Researcher: A helical phenylalanine sits amid a hydrophobic patch on our target, a UspA domain-containing protein.

The target sequence is: MIRMLIPVLDRRGAAEAARFAAFMFLERCVTEVELLEVLEPIDQGRAAAFHTRSSLVRLEKQAMLDALIDARAILEEAGVPYKWKRVFGSRIKAIAAYAATTQPDVMVIDASHMGFFRRLLTLAGLSTRTVTPVTMVH

The starting minibinder, 69 residues long, is: MMSDEDKKKRKKVLEKMAEETLEQLRFVVKEAEENGILDTEEGREIYREVLKILFNILAILYQGIRELS

Computed backbone of the complex, before any changes:
Amino acid sequence: MIRMLIPVLDRRGAAEAARFAAFMFLERCVTEVELLEVLEPIDQGRAAAFHTRSSLVRLEKQAMLDALIDARAILEEAGVPYKWKRVFGSRIKAIAAYAATTQPDVMVIDASHMGFFRRLLTLAGLSTRTVTPVTMVH
Amino acid sequence: MMSDEDKKKRKKVLEKMAEETLEQLRFVVKEAEENGILDTEEGREIYREVLKILFNILAILYQGIRELS
């Protein structure tokens, strides 16, 4: 029995991770999937100058909801048993803390929209903070 | 650059590699569940490293298959 965690890191979504999960489920190698929505504060200097704090939080929540829709649709079409959870905080630390608590067997990161350095930093940040194996798809 | 015939040939190679790797993963999971290796922390660490390797290989093979599809 293999439980897979798929963090949704930004508004570009986790569709490639969901497709990989569907493939692994149909091959009977993964039995359930959990989508982890991570809400990170957008309190940036220039952005804050043009938006209220509540407006920035609302924009982030909307973008993450859109990102989650595609991954859910892929999993549902393939018949993958899944659930989703929401956490708030620093992206890498929140994911690692969640994995330490819930102990999934594997974590799959959708890196399809990440440059080389962002992939390296994300992998290193997660690998040093959790024992959960981390796999990237792109 | 790559012809449709070349893409089809390469895709079949990747699909065969993926099938073999999936069989190894199913075997590793079954053996771990039946042989008590998961009852110790050392056994769980070995299992996690094996899962890491196999999932990384499968992710690469799956990506290659999708690109050639």

How do they meet?

Modeller: The structures are computer models, and every binding effect is predicted from them rather than measured. That phenylalanine, target Phe20, meets Phe55, Leu58, Ala59 and Tyr62 on the binder's second helix. The binder's first helix lies against target Glu27 and Cys29. Each candidate mutates the best binder so far, the reference, and is compared with it.

Researcher: What do L51Y, F55Y and R66F do?

Modeller: Binder Leu51 touches target Ile2, binder Phe55 nestles among target Ile2, Phe20, Met24, Val30 and Val106, and binder Arg66 forms a salt bridge with target Glu16. Predicted affinity decreases. The binder sits differently, and none of the new residues keeps steady contact. Burying a hydroxyl at 55 may be costly, but its effect isn't isolated.

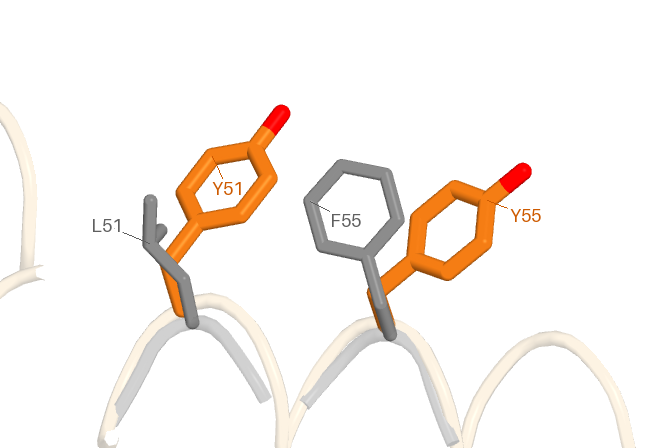
F55Y and L51Y, with the old binder overlaid on the new pose (old side chains gray, new orange, target residues blue, though none is near enough here). Only one of the repeated predictions is pictured each time, with dashes for its possible hydrogen bonds; only those that persist from model to model count as bonds in the text.

Researcher: And R26H, F55M and R66K?

Modeller: Besides the central ring and the Arg66 bridge, this alters binder Arg26, which pairs with target Glu27, bonds to its backbone and touches Cys29. Predicted binding is greatly reduced. Binder His26 loses the salt bridge and Met55 misses target Ile2 and Val30, while binder Lys66 keeps its bridge. The first two changes seem the likelier causes.

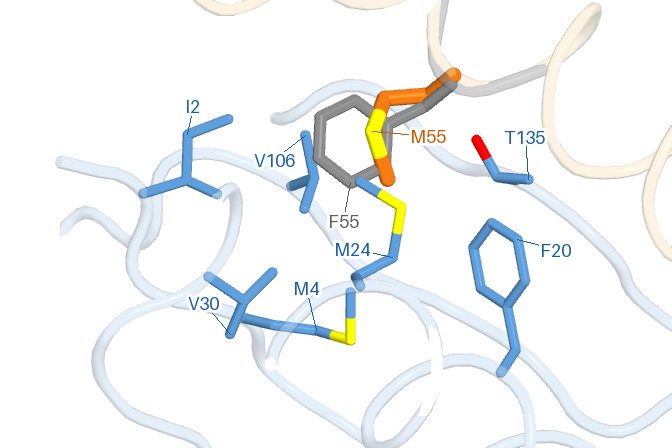
F55M among target Ile2, Met4, Phe20, Met24, Val30 and Val106.

Researcher: What about Y47W and K52R?

Modeller: On the second helix, binder Tyr47 grazes target Ile2, and Lys52 rests on target Pro133. Predicted affinity increases, and both mutations enter the reference. Their contacts stay the same, but binder Leu51 gains target Asp105 and binder Phe55 gains target Met4, suggesting that the helix settles more snugly.

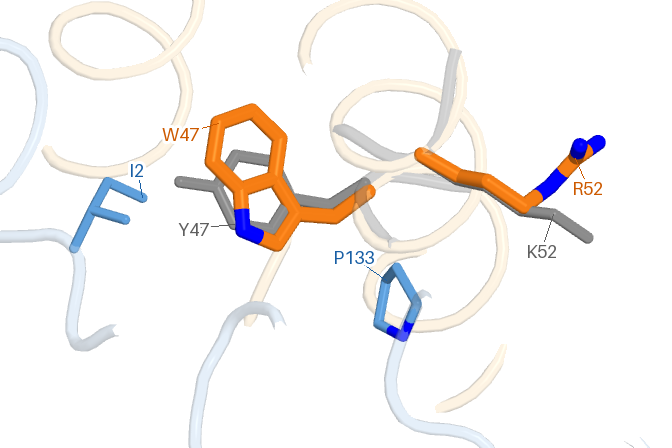
K52R and Y47W with target Ile2 and Pro133.

Researcher: How do R26K, R48Y and L51F fare?

Modeller: Binder Arg26 pairs with target Glu27, Arg48 lies on the target loop at Val131 and Pro133, and binder Leu51 meets target Ile2 and Asp105. The candidate is far inferior by the score. Its pose changes, leaving all three positions without stable partners. The two new rings may fit poorly there.

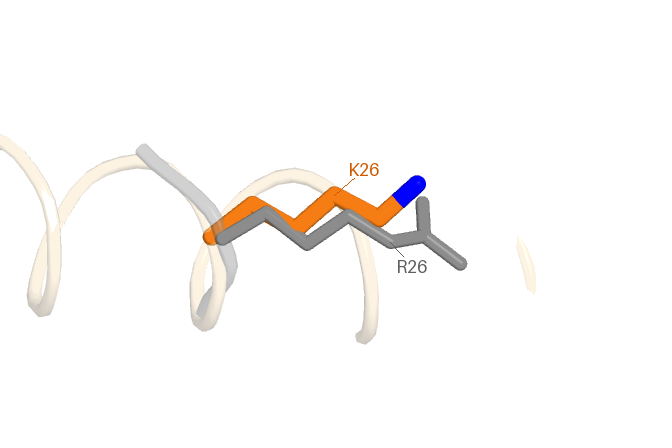
R26K, with the old binder overlaid on the new pose and no target residue in drawing range.

Researcher: Suppose R26K comes with R52Y and Y62F?

Modeller: Besides the Arg26 bridge, this involves binder Arg52, on target Pro133, and binder Tyr62, on target Arg19, Phe20 and Phe23. Predicted affinity decreases sharply. The binder shifts, and none of the three holds a lasting contact. Lysine may not reproduce arginine's hydrogen bonding, though any of the mutations could contribute.

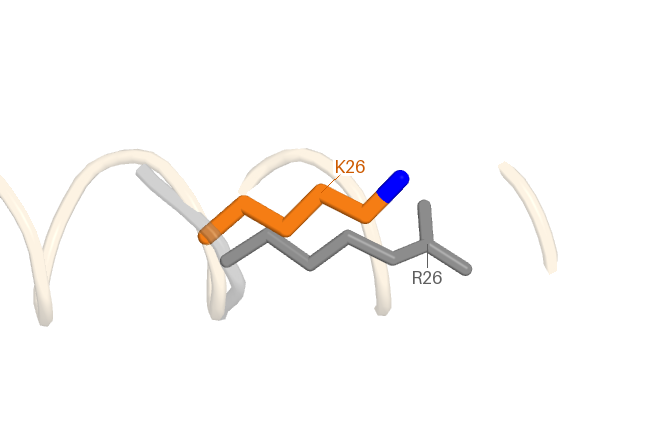
R26K, with the old binder superimposed on the new pose and no target residue near enough to draw.

Researcher: And R26K with F55S?

Modeller: Binder Arg26 holds target Glu27, while binder Phe55 fills the hydrophobic patch. Predicted binding is much reduced, and no reliable pose emerges. Small, polar serine probably leaves the patch unfilled.

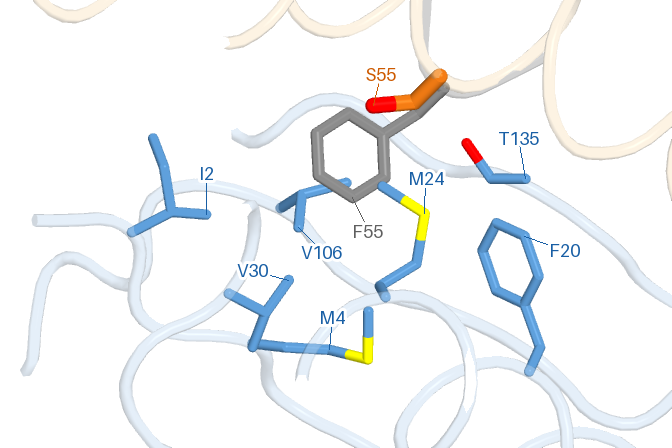
F55S overlaid on the earlier pose, near target Phe20, Met24, Val30 and Val106.

Researcher: What follows from V29I, E33N and R52V?

Modeller: Binder Val29 touches target Ile2, Glu33 bonds to the backbone of target Met1, and Arg52 covers target Pro133. This candidate is inferior by the score. Binder Ile29 and Val52 keep their partners, but Asn33 loses the bond, perhaps through shorter reach. Binder Leu51 and Phe55 also lose target Ile2, although Phe55 gains target Thr135.

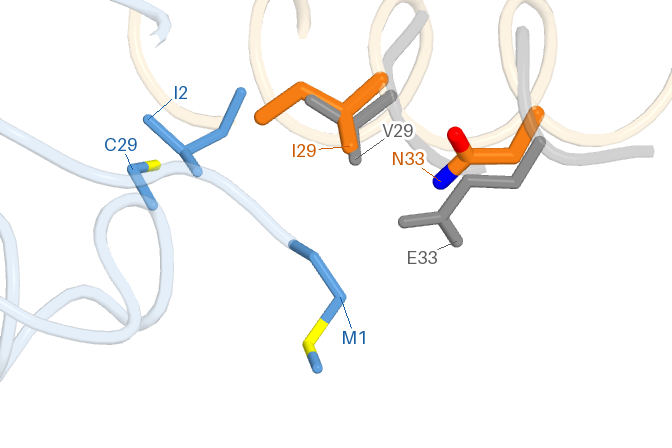
V29I and E33N beside target Met1, Ile2 and Cys29.

Researcher: What about R48V, L58Q and R66H?

Modeller: Binder Arg48 lies on the target loop, Leu58 covers target Phe20 and Met24, and binder Arg66 pairs with target Glu16. Predicted affinity decreases greatly, with the binder's placement uncertain. A polar group on the hydrophobic patch and a weakened charge pair are plausible causes.

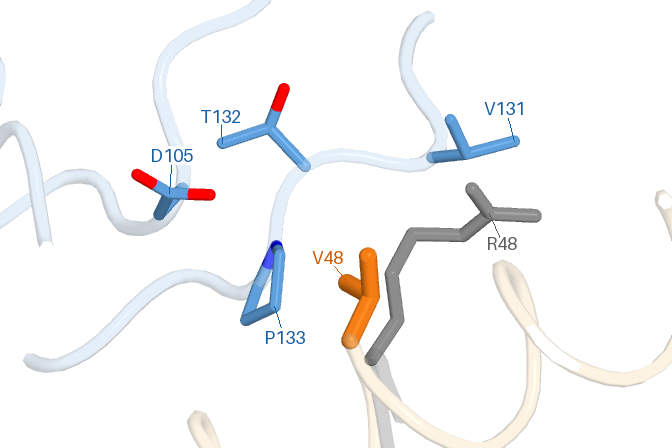
R48V overlaid on the earlier pose, near target Asp105, Val131, Thr132 and Pro133.

Researcher: And L25Q, V29L and A59V?

Modeller: The original residues touch target Cys29, Ile2 and Phe20, respectively. Predicted binding is strongly reduced. Without a dependable pose the reasons are tentative: valine may crowd target Phe20, and glutamine may spoil hydrophobic packing.

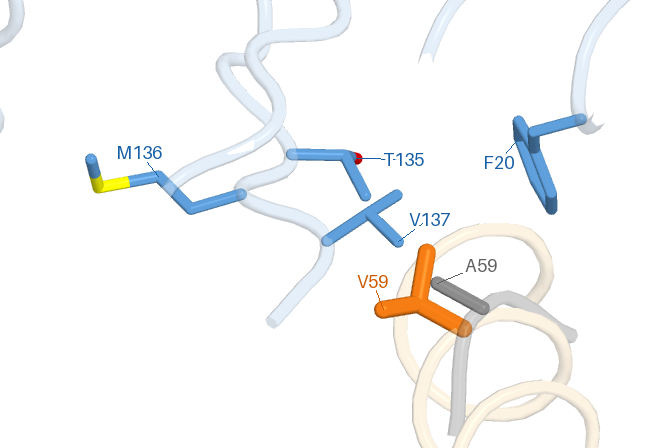
A59V with target Phe20, Thr135, Met136 and Val137.

Researcher: What do N56F and A59E change?

Modeller: Binder Asn56 hydrogen-bonds to target Thr135, and Ala59 sits against target Phe20. The result is far inferior by the score. Binder Phe56 finds no steady partner. Binder Glu59 touches target Phe20, Thr135 and Val137 and bonds to the His138 backbone, while binder Phe55 loses target Met4. Burying a charge may cost more than the added contacts repay.

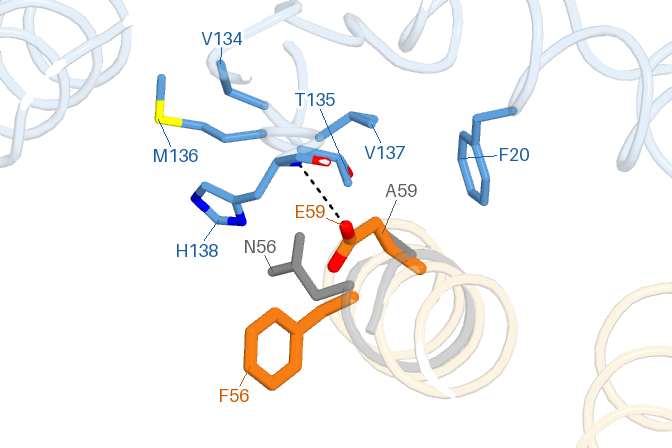
A59E and N56F beside target Phe20 and Val134 through His138.

Researcher: How about F55L, L58D and A59V?

Modeller: All three original residues touch target Phe20. Predicted affinity decreases steeply, and the model settles on no trustworthy arrangement. Removing a ring, adding a charge and enlarging alanine probably disrupt the hydrophobic center together.

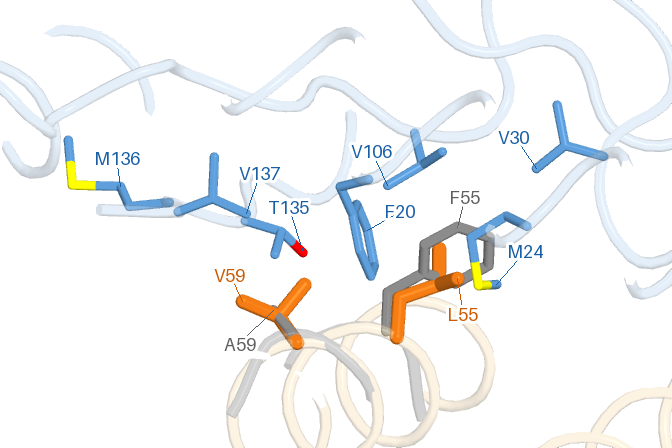
F55L and A59V overlaid on the earlier pose, near target Phe20, Met24, Val106 and Val137.

Researcher: And A18L, V29I and I60T?

Modeller: Binder Ala18 and Ile60 have no steady target partners, while Val29 touches target Ile2. Predicted binding is improved, so all three mutations carry forward. Binder Leu18 and Leu22 now reach target Phe23, binder Ile29 adds target Met1, and binder Thr60 stays out of contact. Wider hydrophobic coverage by the first helix may explain the gain.

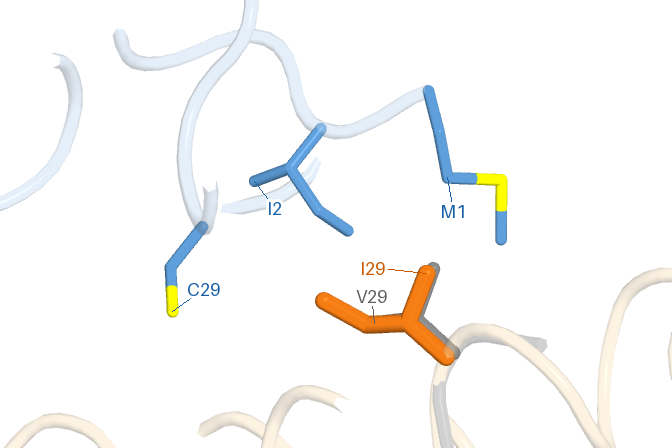
V29I beside target Met1, Ile2 and Cys29.

Researcher: What happens with L18F, L25E and A59R?

Modeller: The old side chains meet target Phe23, Cys29 and Phe20, respectively. Predicted affinity decreases greatly, and no pose is convincing. Two new charges facing nonpolar surfaces are a likely problem, especially a long arginine in alanine's space.

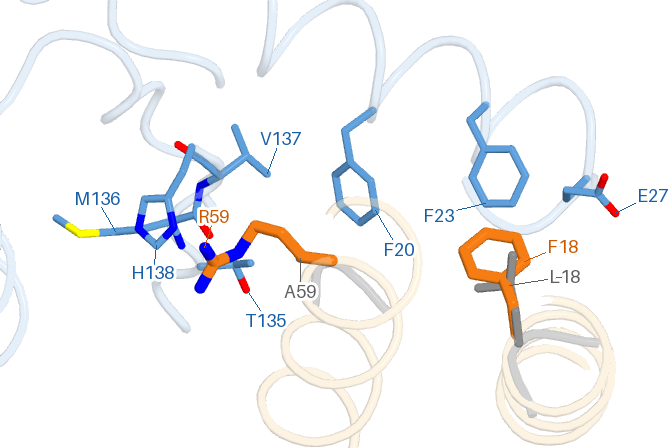
A59R and L18F overlaid on the earlier pose, near target Phe20, Phe23, Glu27 and Thr135 through His138.

Researcher: And K30R with Q63D?

Modeller: Binder Lys30 lacks a steady partner, while Gln63 touches target Val137 and His138, bonding to the latter's backbone. Predicted binding is essentially unchanged, and the reference stays. Binder Arg30 remains unengaged, and Asp63 keeps those contacts while adding a bond to target His138. That bond may merely replace one with water.

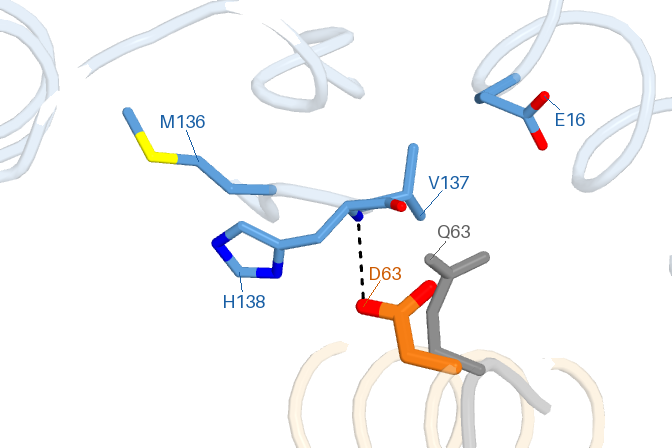
Q63D with target Glu16, Met136, Val137 and His138.

Researcher: What about L18F with R66I?

Modeller: Binder Leu18 leans on target Phe23, and Arg66 pairs with target Glu16. By the score, this candidate is far inferior. Binder Phe18 still reaches target Phe23, but binder Leu22 no longer does, and Ile66 has no stable contact. The missing salt bridge probably matters, though altered packing may too.

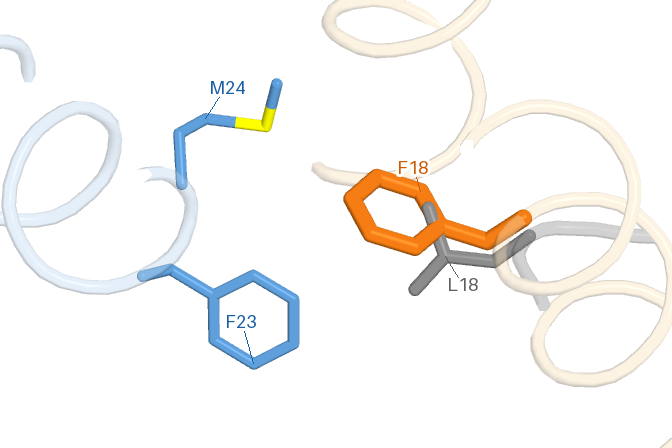
L18F beside target Phe23 and Met24.

Researcher: How do R26Y and L38W compare?

Modeller: Binder Arg26 bridges to target Glu27, whereas Leu38, in the binder's loop, has no steady contact. Predicted binding is reduced. Binder Tyr26 hydrogen-bonds to target Glu27 and binder Trp38 reaches target Met1. These and other gains may not offset losing the salt bridge and binder Asn56's bond to target Thr135.

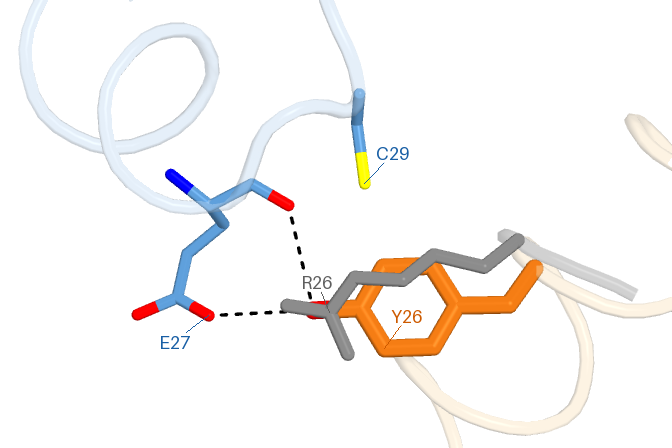
R26Y with target Glu27 and Cys29.

Researcher: And R26Y with R52W and F55M?

Modeller: The original residues engage the target's Glu27, Pro133 and hydrophobic patch, respectively. Predicted affinity decreases sharply. Binder Trp52 adds a bond to the backbone of target Val134, but binder Tyr26 lacks the salt bridge and Met55 misses target Met4 and Val30. Those losses probably dominate.

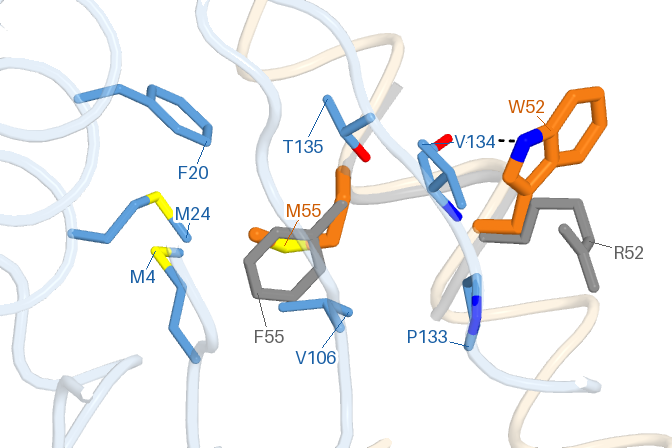
F55M and R52W near target Met4, Phe20, Met24, Val106, Pro133 and Val134.

Researcher: What do E31I, L58I and R66K do?

Modeller: Binder Glu31 has no steady partner, and Leu58 covers target Phe20 and Met24. Binder Arg66 pairs with target Glu16 but lies near positively charged target Arg19. The candidate is superior by the score and becomes the reference. Binder Ile31 stays off the target, Ile58 keeps the same partners, and Lys66 retains the bridge without the close like charge. Less repulsion may help, but no mutation is isolated.

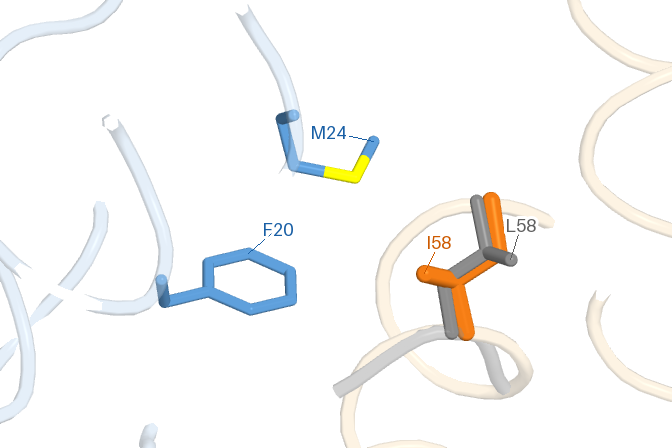
L58I against target Phe20 and Met24.

Researcher: And F55Q with N56T?

Modeller: Binder Phe55 contacts target Phe20, Met24, Val30 and Val106, while binder Asn56 now only brushes the target strand around Thr135. Predicted affinity decreases. Binder Gln55 keeps only target Val106, and binder Thr56 skims target Thr135. Lost aromatic packing is the likeliest explanation.

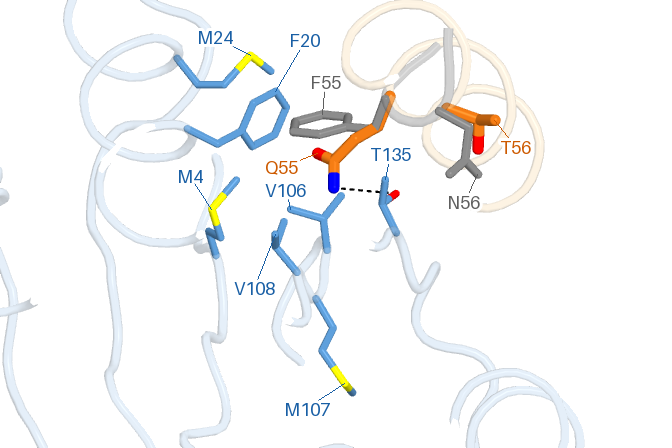
F55Q and N56T near target Phe20, Met24, Val106 and Thr135.

Researcher: Which design is best overall?

Modeller: The one carrying A18L, V29I, E31I, Y47W, K52R, L58I, I60T and R66K. It is far superior to the start by the score, with a confidently predicted interface.

Its sequence is: MMSDEDKKKRKKVLEKMLEETLEQLRFVIKIAEENGILDTEEGREIWREVLRILFNIIATLYQGIKELS

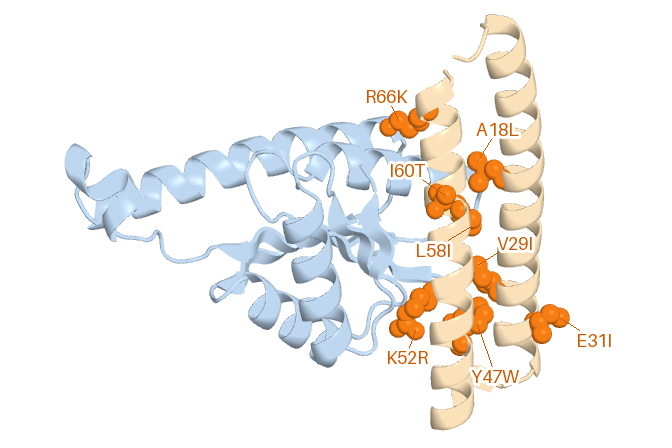
The whole final complex, with the target pale blue, the binder pale orange and side chains that differ from the start as orange spheres.

Researcher: What does this target want from a binder?

Modeller: The predictions favor a hydrophobic center over target Phe20 and Met24: phenylalanine at binder position 55, a branched nonpolar residue at 58, small alanine at 59 and tyrosine at 62. On the binder's first helix, aliphatic residues at 18, 22, 25 and 29 extend that coverage to target Phe23, Cys29 and Ile2.

At the edges, they favor binder Arg26 opposite target Glu27 and a positive residue at 66 opposite target Glu16. Long side chains at binder positions 48 and 52 lie over target Pro133, and either glutamine or aspartate at 63 can bond to target His138.

They argue against polar or charged replacements in the center, extra bulk at 59 and giving up either salt bridge, even when other contacts appear. Because every candidate combines mutations, these preferences for individual positions remain inferences.